# Side-chain substitutions in a minibinder against a winged helix protein

## The starting design

The starting design is a helical minibinder of 84 residues, and its target is a winged helix DNA-binding protein from Solirubrobacter. A structure prediction model supplies every structure and binding outcome described here, and none is measured.

Target sequence: MAIEAILRAGRAAIDELHRRLAERGHPDVRPAHGYAFQAIGADGTTASALGERLNVTKQAAGQMVDELTRLGYVTREPDPADGRRRLVQLTPRGVDCLRASADVFEEIVAEWRARGDDVDAAVAALTGLTDLYGGALRPIW

Starting binder sequence: GVEEIVNIFKDYMEKVLKESKDRAEFLDEMFYLMAMAKAIVEGSSDIFSEEEKKEALKKLKKLFKEYFEKFDELEEEEEEEENN

The two are predicted to dock like this:
């Protein structure tokens, strides 16, 4: 019961996040992209390290980077420290999307708290998601 | 217990594997489950010791990786059937 309710609440929050992101100039961003932005971080990462941070196959990480490049959210640049490596880095659009995501999550949580309902478990779970989006640029795992 | 939460998420992973229409949907759903599993386990200090949290997260991480591999295998099988 509690786990199912938390999952439904989180789904509603993610759906609302993406609805609001579309209004803020990010209509093509999917939930998986938000997790990738966090894992790429401010300094960038390799596609291989991204896959490890997201706990996904190399194939899935590569496909995600290709899609984000096409959408203008990341670039692939030769690593100045090691020319054999390519660094995946957030573009200004990627940084803007990440910041907007954090802002929207905080708005959603504030709205939920203002309703005055007992949502402590759901808020705790969503606070963890908010930390992944808003406070720290780190991998999911 | 630890096995109960792991089995609950495994059931969700299985549903995602069967119901996802393409890789984009599969990734969206799986990353959501991964984020929620981590948040729920880490937030459940009243239920799980720190050792149990580590055990649950280790098992869940392994399962998530296995389901990504299963999805890749299904896509390869579909491509082979279409080409042959």
């Amino acid at each position: 019961m509690a786990i199912e309710a938390i999952l439904r609440a989180g789904r509603a929050a993610i759906d609302e996040l993406h609805r609001r992101l579309a209004e803020r100039g990010h209509p093509d961003v999917r939930p998986a992209h938000g997790y990738a932005f966090q894992a790429i971080g401010a300094d960038g990462t390799t596609a291989s390290a991204l896959g490890e941070r997201l706990n996904v196959t190399k194939q899935a990480a590569g496909q995600m980077v290709d899609e984000l490049t096409r959408l203008g959210y990341v670039t692939r640049e030769p690593d100045p420290a090691d020319g054999r490596r390519r660094l995946v880095q957030l573009t200004p659009r990627g940084v803007d999307c990440l910041r907007a995501s954090a802002d929207v999550f905080e708005e959603i949580v504030a709205e939920w708290r203002a309703r005055g309902d007992d949502v402590d478990a759901a808020v705790a779970a969503l606070t963890g998601l908010t930390d992944l989006y808003g406070g720290a640029l780190r991998p999911i795992w | 217990g630890v096995e109960e939460i792991v089995n609950i998420f495994k059931d969700y992973m299985e549903k995602v594997l069967k119901e996802s229409k393409d890789r984009a949907e599969f990734l969206d759903e799986m990353f959501y489950l991964m984020a929620m599993a981590k948040a729920i386990v880490e937030g459940s200090s009243d239920i799980f010791s720190e050792e149990e949290k580590k055990e649950a997260l280790k098992k869940l991480k392994k399962l998530f990786k296995e389901y990504f591999e299963k999805f890749d295998e299904l896509e390869e099988e579909e491509e082979e059937e279409e080409n042959n």

The binder's second helix forms the middle of the interface. Its Phe31 lies among target Ala32, Tyr35, Leu54, Val56 and Met64. Binder Tyr32 rests against target Leu7, Gly10, Arg11 and Ile14, while binder Asp28 and Glu29 form salt bridges with target Arg30 and Arg11, respectively. On one flank, the first helix covers target Ile3 and Leu7. On the other, the third helix meets the target loop from Asn55 to Thr57.

## Met34Gln/Ala39Lys

With Met34Gln/Ala39Lys, predicted affinity increases over the starting design. Binder Met34 lies against target Trp141, whereas Gln34 hydrogen-bonds to target Asn55 and the backbone of Leu54. Position 39 only grazes the target, whether as alanine or lysine. The new amide bonds plausibly outweigh the lost contacts with Trp141, although the two substitutions are not separated. Both are carried forward.

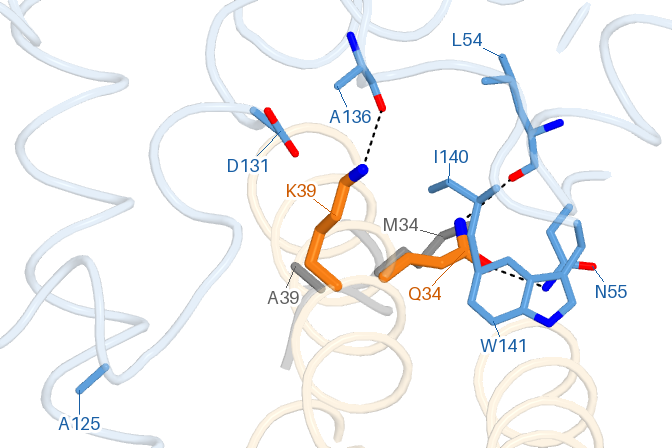
Met34Gln/Ala39Lys near target Leu54, Asn55 and Trp141, with old side chains in gray, new ones in orange and target residues in blue. Only one of the repeated predictions is pictured each time, with dashes for its possible hydrogen bonds; only those that persist from model to model count as bonds in the text.

## Ala35Ser/Glu75Gln

The Ala35Ser/Glu75Gln candidate is expected to be a stronger binder than the best design so far, and it takes that place. Binder Ser35 sits against target Tyr35 just as alanine does, and position 75, in the third helix, makes no lasting contact in either form. Binder Phe9 and Ile40 gain contacts with target Leu7 and Ile3, respectively, but the contacts offer no clear explanation for the improvement.

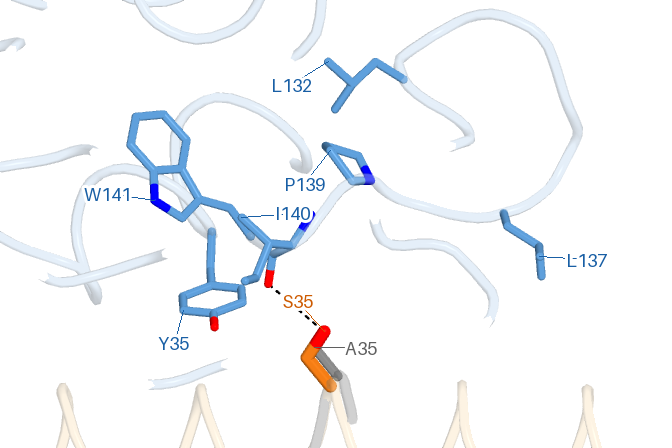
Ala35Ser with target Tyr35, Leu132 and Trp141.

## Phe31Tyr/Phe68Ile

Phe31Tyr/Phe68Ile has a strongly negative predicted effect and is dropped. The model cannot place this candidate reliably on the target. Tyrosine adds a hydroxyl to a ring in largely nonpolar surroundings, while isoleucine removes the binder ring that covers target Asn55 and Val56. Either could be responsible.

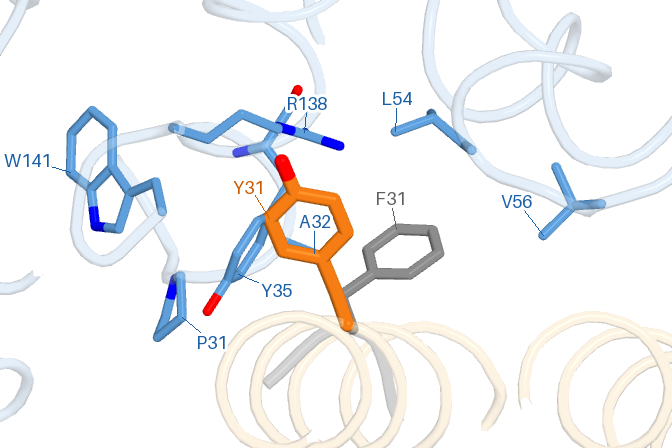
Phe31Tyr laid onto the earlier design's pose, with target Ala32, Tyr35, Leu54 and Val56.

## Asp28Leu

Asp28Leu alone makes predicted affinity decrease sharply, and it is not kept. No dependable binding arrangement emerges. Binder Asp28 pairs with target Arg30, touches Pro31 and accepts a hydrogen bond from the backbone of Ala32. Leucine is similar in shape but offers neither charge nor hydrogen bonding, which suggests that the carboxylate anchors this part of the helix.

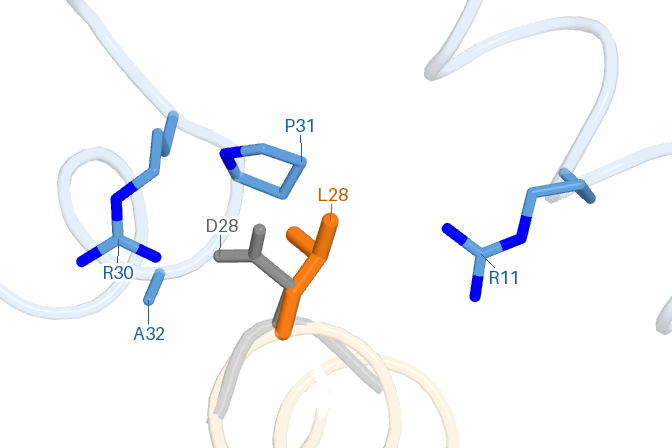
Asp28Leu superimposed on the earlier pose, with target Arg30, Pro31 and Ala32.

## Lys39Met/Asp72Asn

Lys39Met/Asp72Asn is expected to be a weaker binder and is set aside. Binder Lys39 brushes the target's tail from Pro139 to Trp141, whereas methionine settles against target Gly128. Binder residue 72 stays marginally in touch with target Thr57, and binder Ile40 loses target Ile3. Both substitutions remove a charge, but these small contact changes do not reveal the cause.

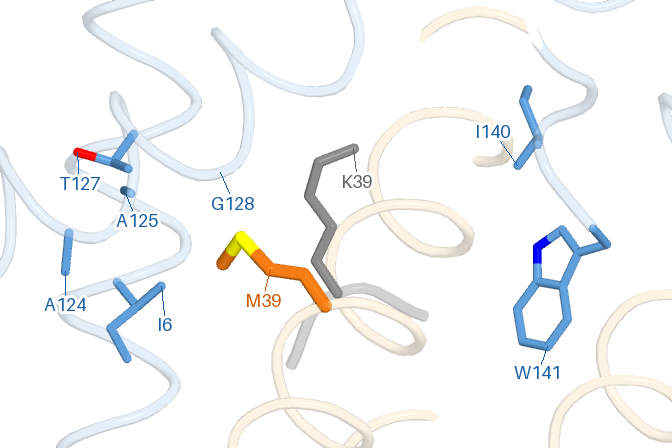
Lys39Met with target Ala124, Gly128 and Trp141.

## Phe9Trp/Lys65Glu

For Phe9Trp/Lys65Glu, the predicted effect is strongly negative, so neither substitution is retained. The candidate's position on the target is uncertain. Binder Phe9 fits against target Ile3 and Leu7, where tryptophan may be too bulky. Glutamate also shortens and reverses the charge of a binder side chain lying along target Asn55, and the two effects cannot be told apart.

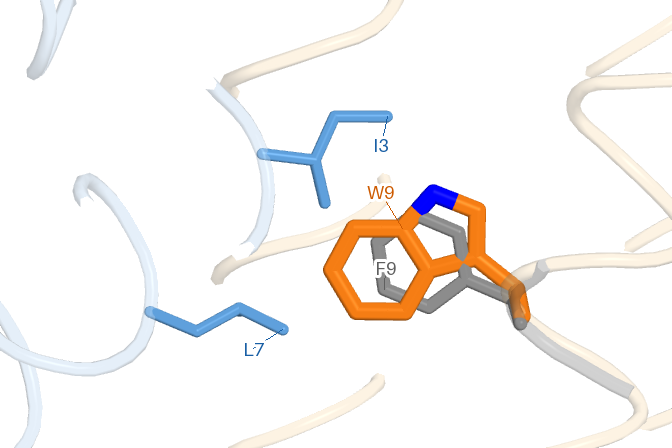
Phe9Trp laid onto the earlier pose, beside target Ile3 and Leu7.

## Tyr12Leu/Ile40Val

Predicted affinity is essentially unchanged by Tyr12Leu/Ile40Val, and the best design so far stands. Both binder side chains shrink: Leu12 only skims target Leu7, and Val40 gives up the isoleucine's contacts with target Ile3 and Ile6. Meanwhile, binder Leu33 reaches target Leu7, and binder Met36 reaches target Ala124 and Ala125. Neighboring nonpolar residues may therefore compensate for modest trimming.

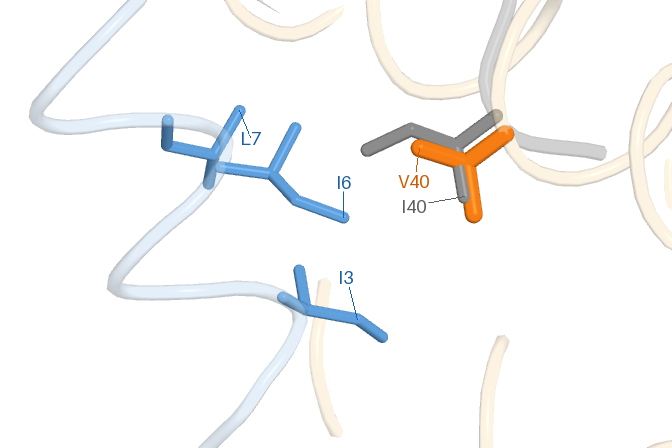
Ile40Val with target Ile3, Ile6 and Leu7.

## Phe31Glu

The single substitution Phe31Glu is expected to give a much weaker binder and is discarded. The model finds no convincing fit. A carboxylate replaces the ring that sits among target Ala32, Tyr35, Leu54, Val56 and Met64. Burying a charge without a partner is costly, and this is the likely reason for the loss.

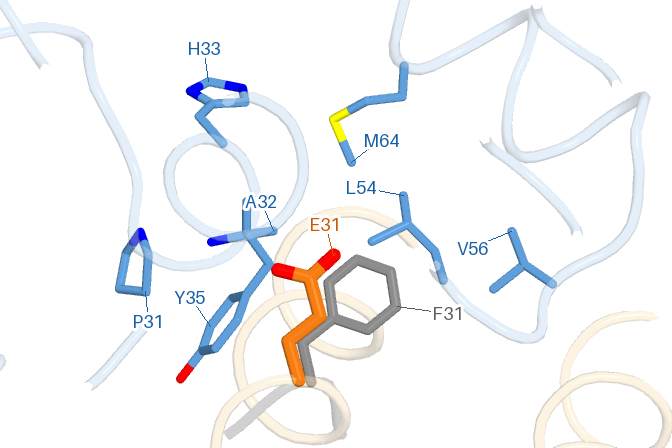
Phe31Glu overlaid on the earlier pose, with target Ala32, Tyr35, Leu54, Val56 and Met64.

## Tyr12Gly/Gln34Leu

Predicted affinity decreases steeply with Tyr12Gly/Gln34Leu, which is not carried forward. Its placement is too uncertain for contacts to be read. Glycine removes the binder side chain covering target Leu7 and tends to destabilize helices, while leucine cannot reproduce the glutamine's hydrogen bonds to target Leu54 and Asn55. Both may contribute.

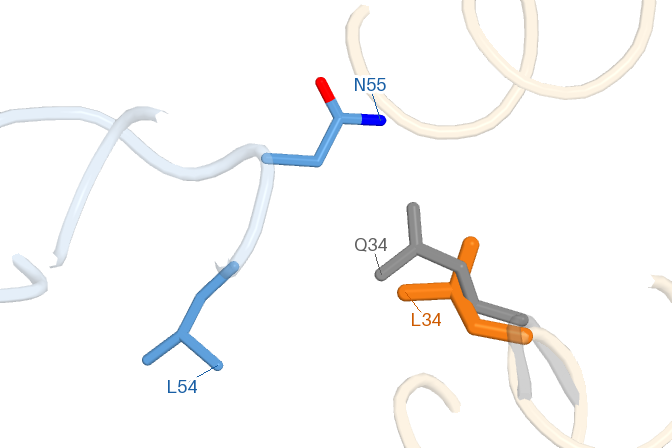
Gln34Leu laid onto the earlier pose, with target Leu54 and Asn55.

## Phe9Gln/Arg23Glu

The predicted effect of Phe9Gln/Arg23Glu is negative and large, and the pair is dropped. Binder Gln9 hardly reaches target Ile3, whereas phenylalanine covers both Ile3 and Leu7. Binder Ile5 and Ile40 also lose hold of that isoleucine. In the second helix, Glu23 fails to keep the arginine's hydrogen bond to target Gln63. The candidate thus appears to loosen two separate regions.

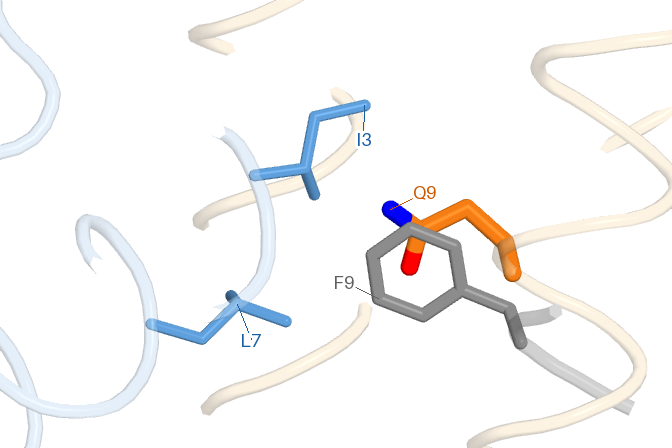
Phe9Gln beside target Ile3 and Leu7.

## Tyr12His/Ala24Leu

Tyr12His/Ala24Leu is expected to bind about as well as the best design so far, which remains in place. Binder His12 keeps contact with target Leu7 and adds a hydrogen bond to target Glu4. Binder Leu24 touches target Arg30 and His33, but the backbone hydrogen bond from position 24 to Arg30 disappears. Gains and losses may cancel, or each may matter little.

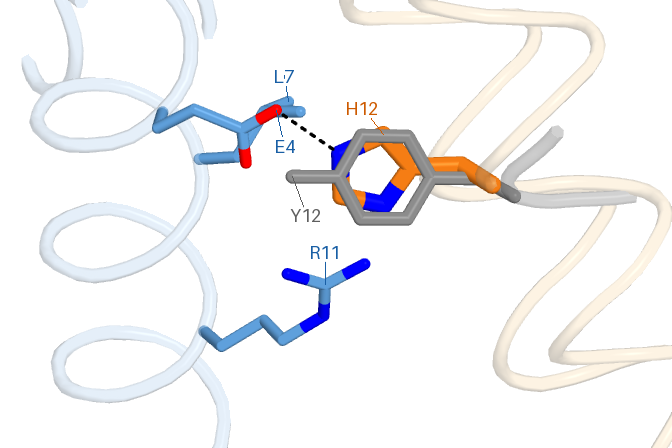
Tyr12His with target Glu4, Leu7 and Arg11.

## Phe31Leu

With Phe31Leu alone, predicted affinity increases, and this candidate becomes the best design so far. Binder Leu31 retains target Ala32 and Tyr35 but no longer reaches Leu54, Val56 or Met64. Instead, binder Leu27 comes against target Ala60 and Met64, and binder Arg23 lies closer along target Gln63. A smaller side chain may let this end of the helix seat better. Unlike the glutamate and tyrosine tried here, leucine brings no polar group to the site.

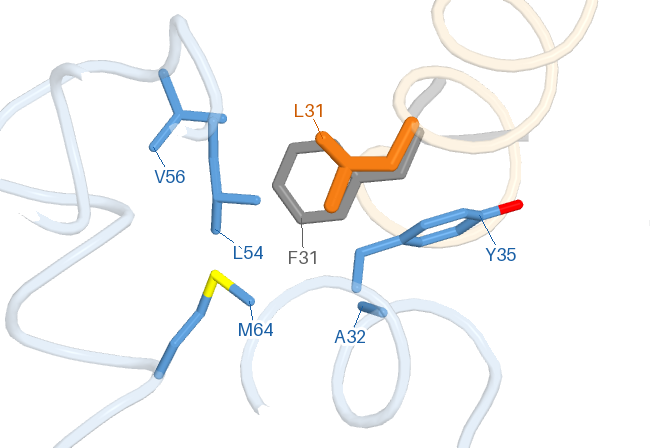
Phe31Leu among target Ala32, Tyr35, Leu54, Val56 and Met64.

## Tyr12His

On its own, Tyr12His has a neutral predicted effect and is not adopted. Binder His12 again preserves the contact with target Leu7 and hydrogen-bonds to target Glu4. That bond is probably exposed to water, which competes for both partners and would limit its value.

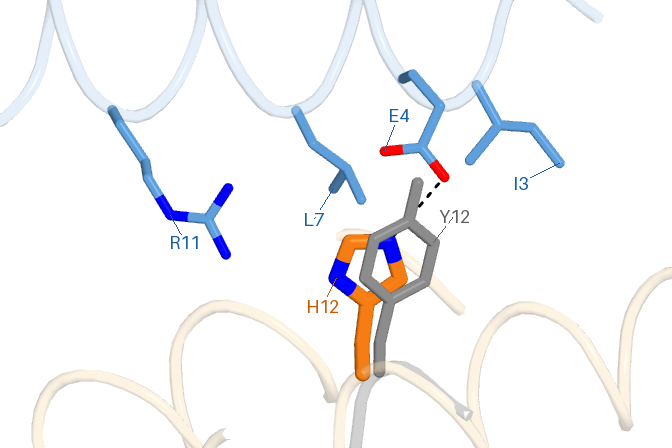
Tyr12His with target Ile3, Glu4, Leu7 and Arg11.

## Glu29Leu/Gln34Leu

Glu29Leu/Gln34Leu is expected to be a far weaker binder and is discarded. Binder Leu29 still touches target Arg11 but cannot form the salt bridge. Binder Leu34 likewise touches target Asn55 without the hydrogen bonds to it and to Leu54. Nonpolar contact seems a poor replacement for these polar pairings. Both candidates containing Gln34Leu fare badly, though neither isolates it.

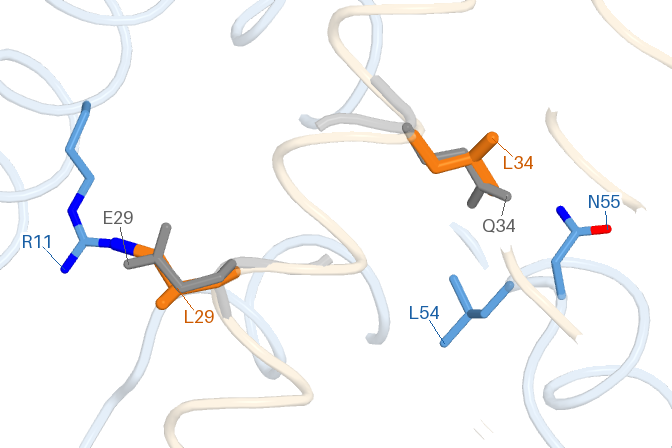
Glu29Leu/Gln34Leu with target Arg11, Leu54 and Asn55.

## Leu27Phe/Phe68Leu

Predicted affinity decreases with Leu27Phe/Phe68Leu, so the best design so far is kept. Binder Phe27 holds target Ala60 but loses Met64, and binder Leu68 holds target Val56 but loses Asn55. Other contacts along that target loop rearrange. The larger residue at 27 and the smaller one at 68 may each fit less closely than the side chain they replace.

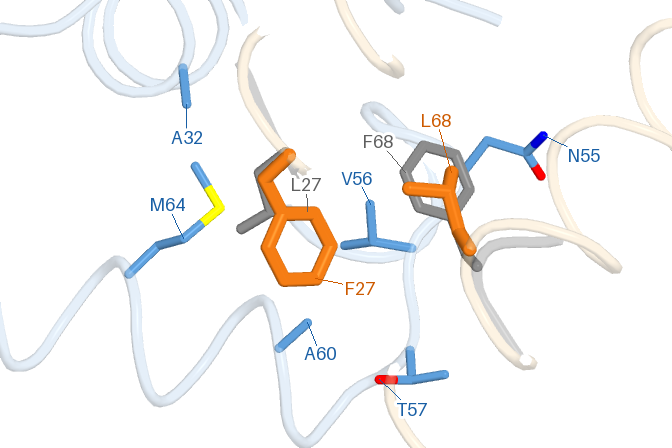
Leu27Phe/Phe68Leu with target Asn55, Val56, Ala60 and Met64.

## Lys61Glu/Phe64Trp

Lys61Glu/Phe64Trp has a negative predicted effect and is not retained. Binder Glu61 stays against target Asn55, but the backbone hydrogen bond between these positions is lost. Binder Trp64 makes no persistent contact, where phenylalanine has a faint one with the same asparagine. Binder Lys65 also leaves target Val56, suggesting that the third helix shifts against the loop.

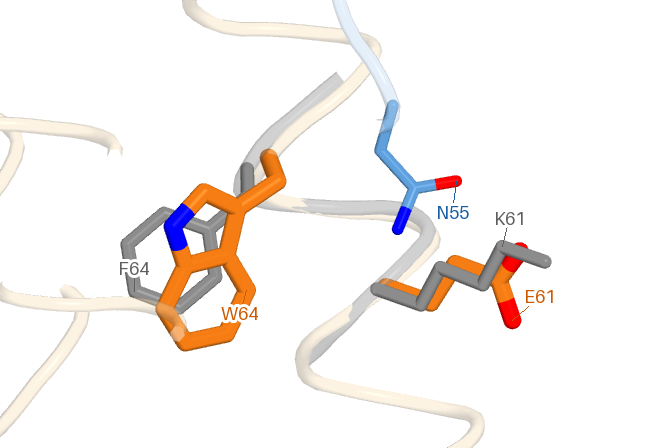
Lys61Glu/Phe64Trp beside target Asn55.

## The final design

The best design overall carries Phe31Leu/Met34Gln/Ala35Ser/Ala39Lys/Glu75Gln. It is expected to be a much stronger binder than the starting design, and its interface is predicted with confidence.

Final binder sequence: GVEEIVNIFKDYMEKVLKESKDRAEFLDEMLYLQSMAKKIVEGSSDIFSEEEKKEALKKLKKLFKEYFEKFDELQEEEEEEENN

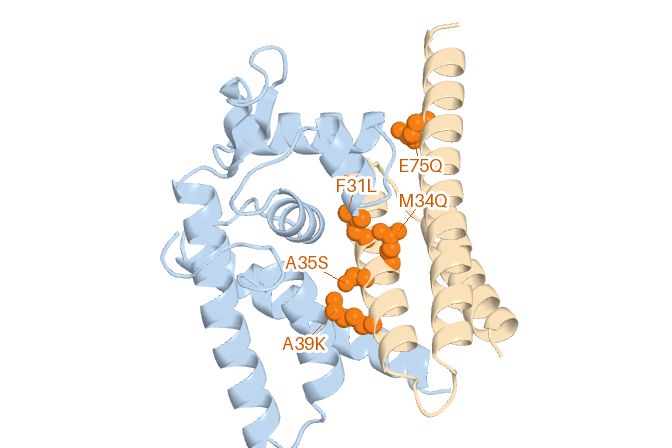
The final complex, with the target in pale blue, the binder in pale orange and side chains that differ from the start as orange spheres.

## What the target asks of a binder

The predictions favor a second helix that matches nonpolar patches and polar partners separately. The clearest evidence comes from single substitutions. Binder position 28 calls for a carboxylate facing target Arg30 and the Ala32 backbone. Position 31 calls for a nonpolar side chain against target Ala32 and Tyr35, with leucine preferred to phenylalanine and glutamate strongly disfavored.

Paired substitutions give more tentative support to binder Gln34 at target Leu54 and Asn55, Glu29 at target Arg11, Arg23 at target Gln63, and Leu27 at target Ala60 and Met64. On the flanks, they favor keeping binder Phe9 over target Ile3, and binder Lys61, Lys65 and Phe68 along the Asn55 loop. Binder Tyr32 makes extensive contact around target Leu7 and Arg11 but is never varied, while position 12 tolerates histidine or leucine.

The changes to avoid are burying a charge, replacing paired polar groups with leucine, and adding bulk where a smaller side chain already fits.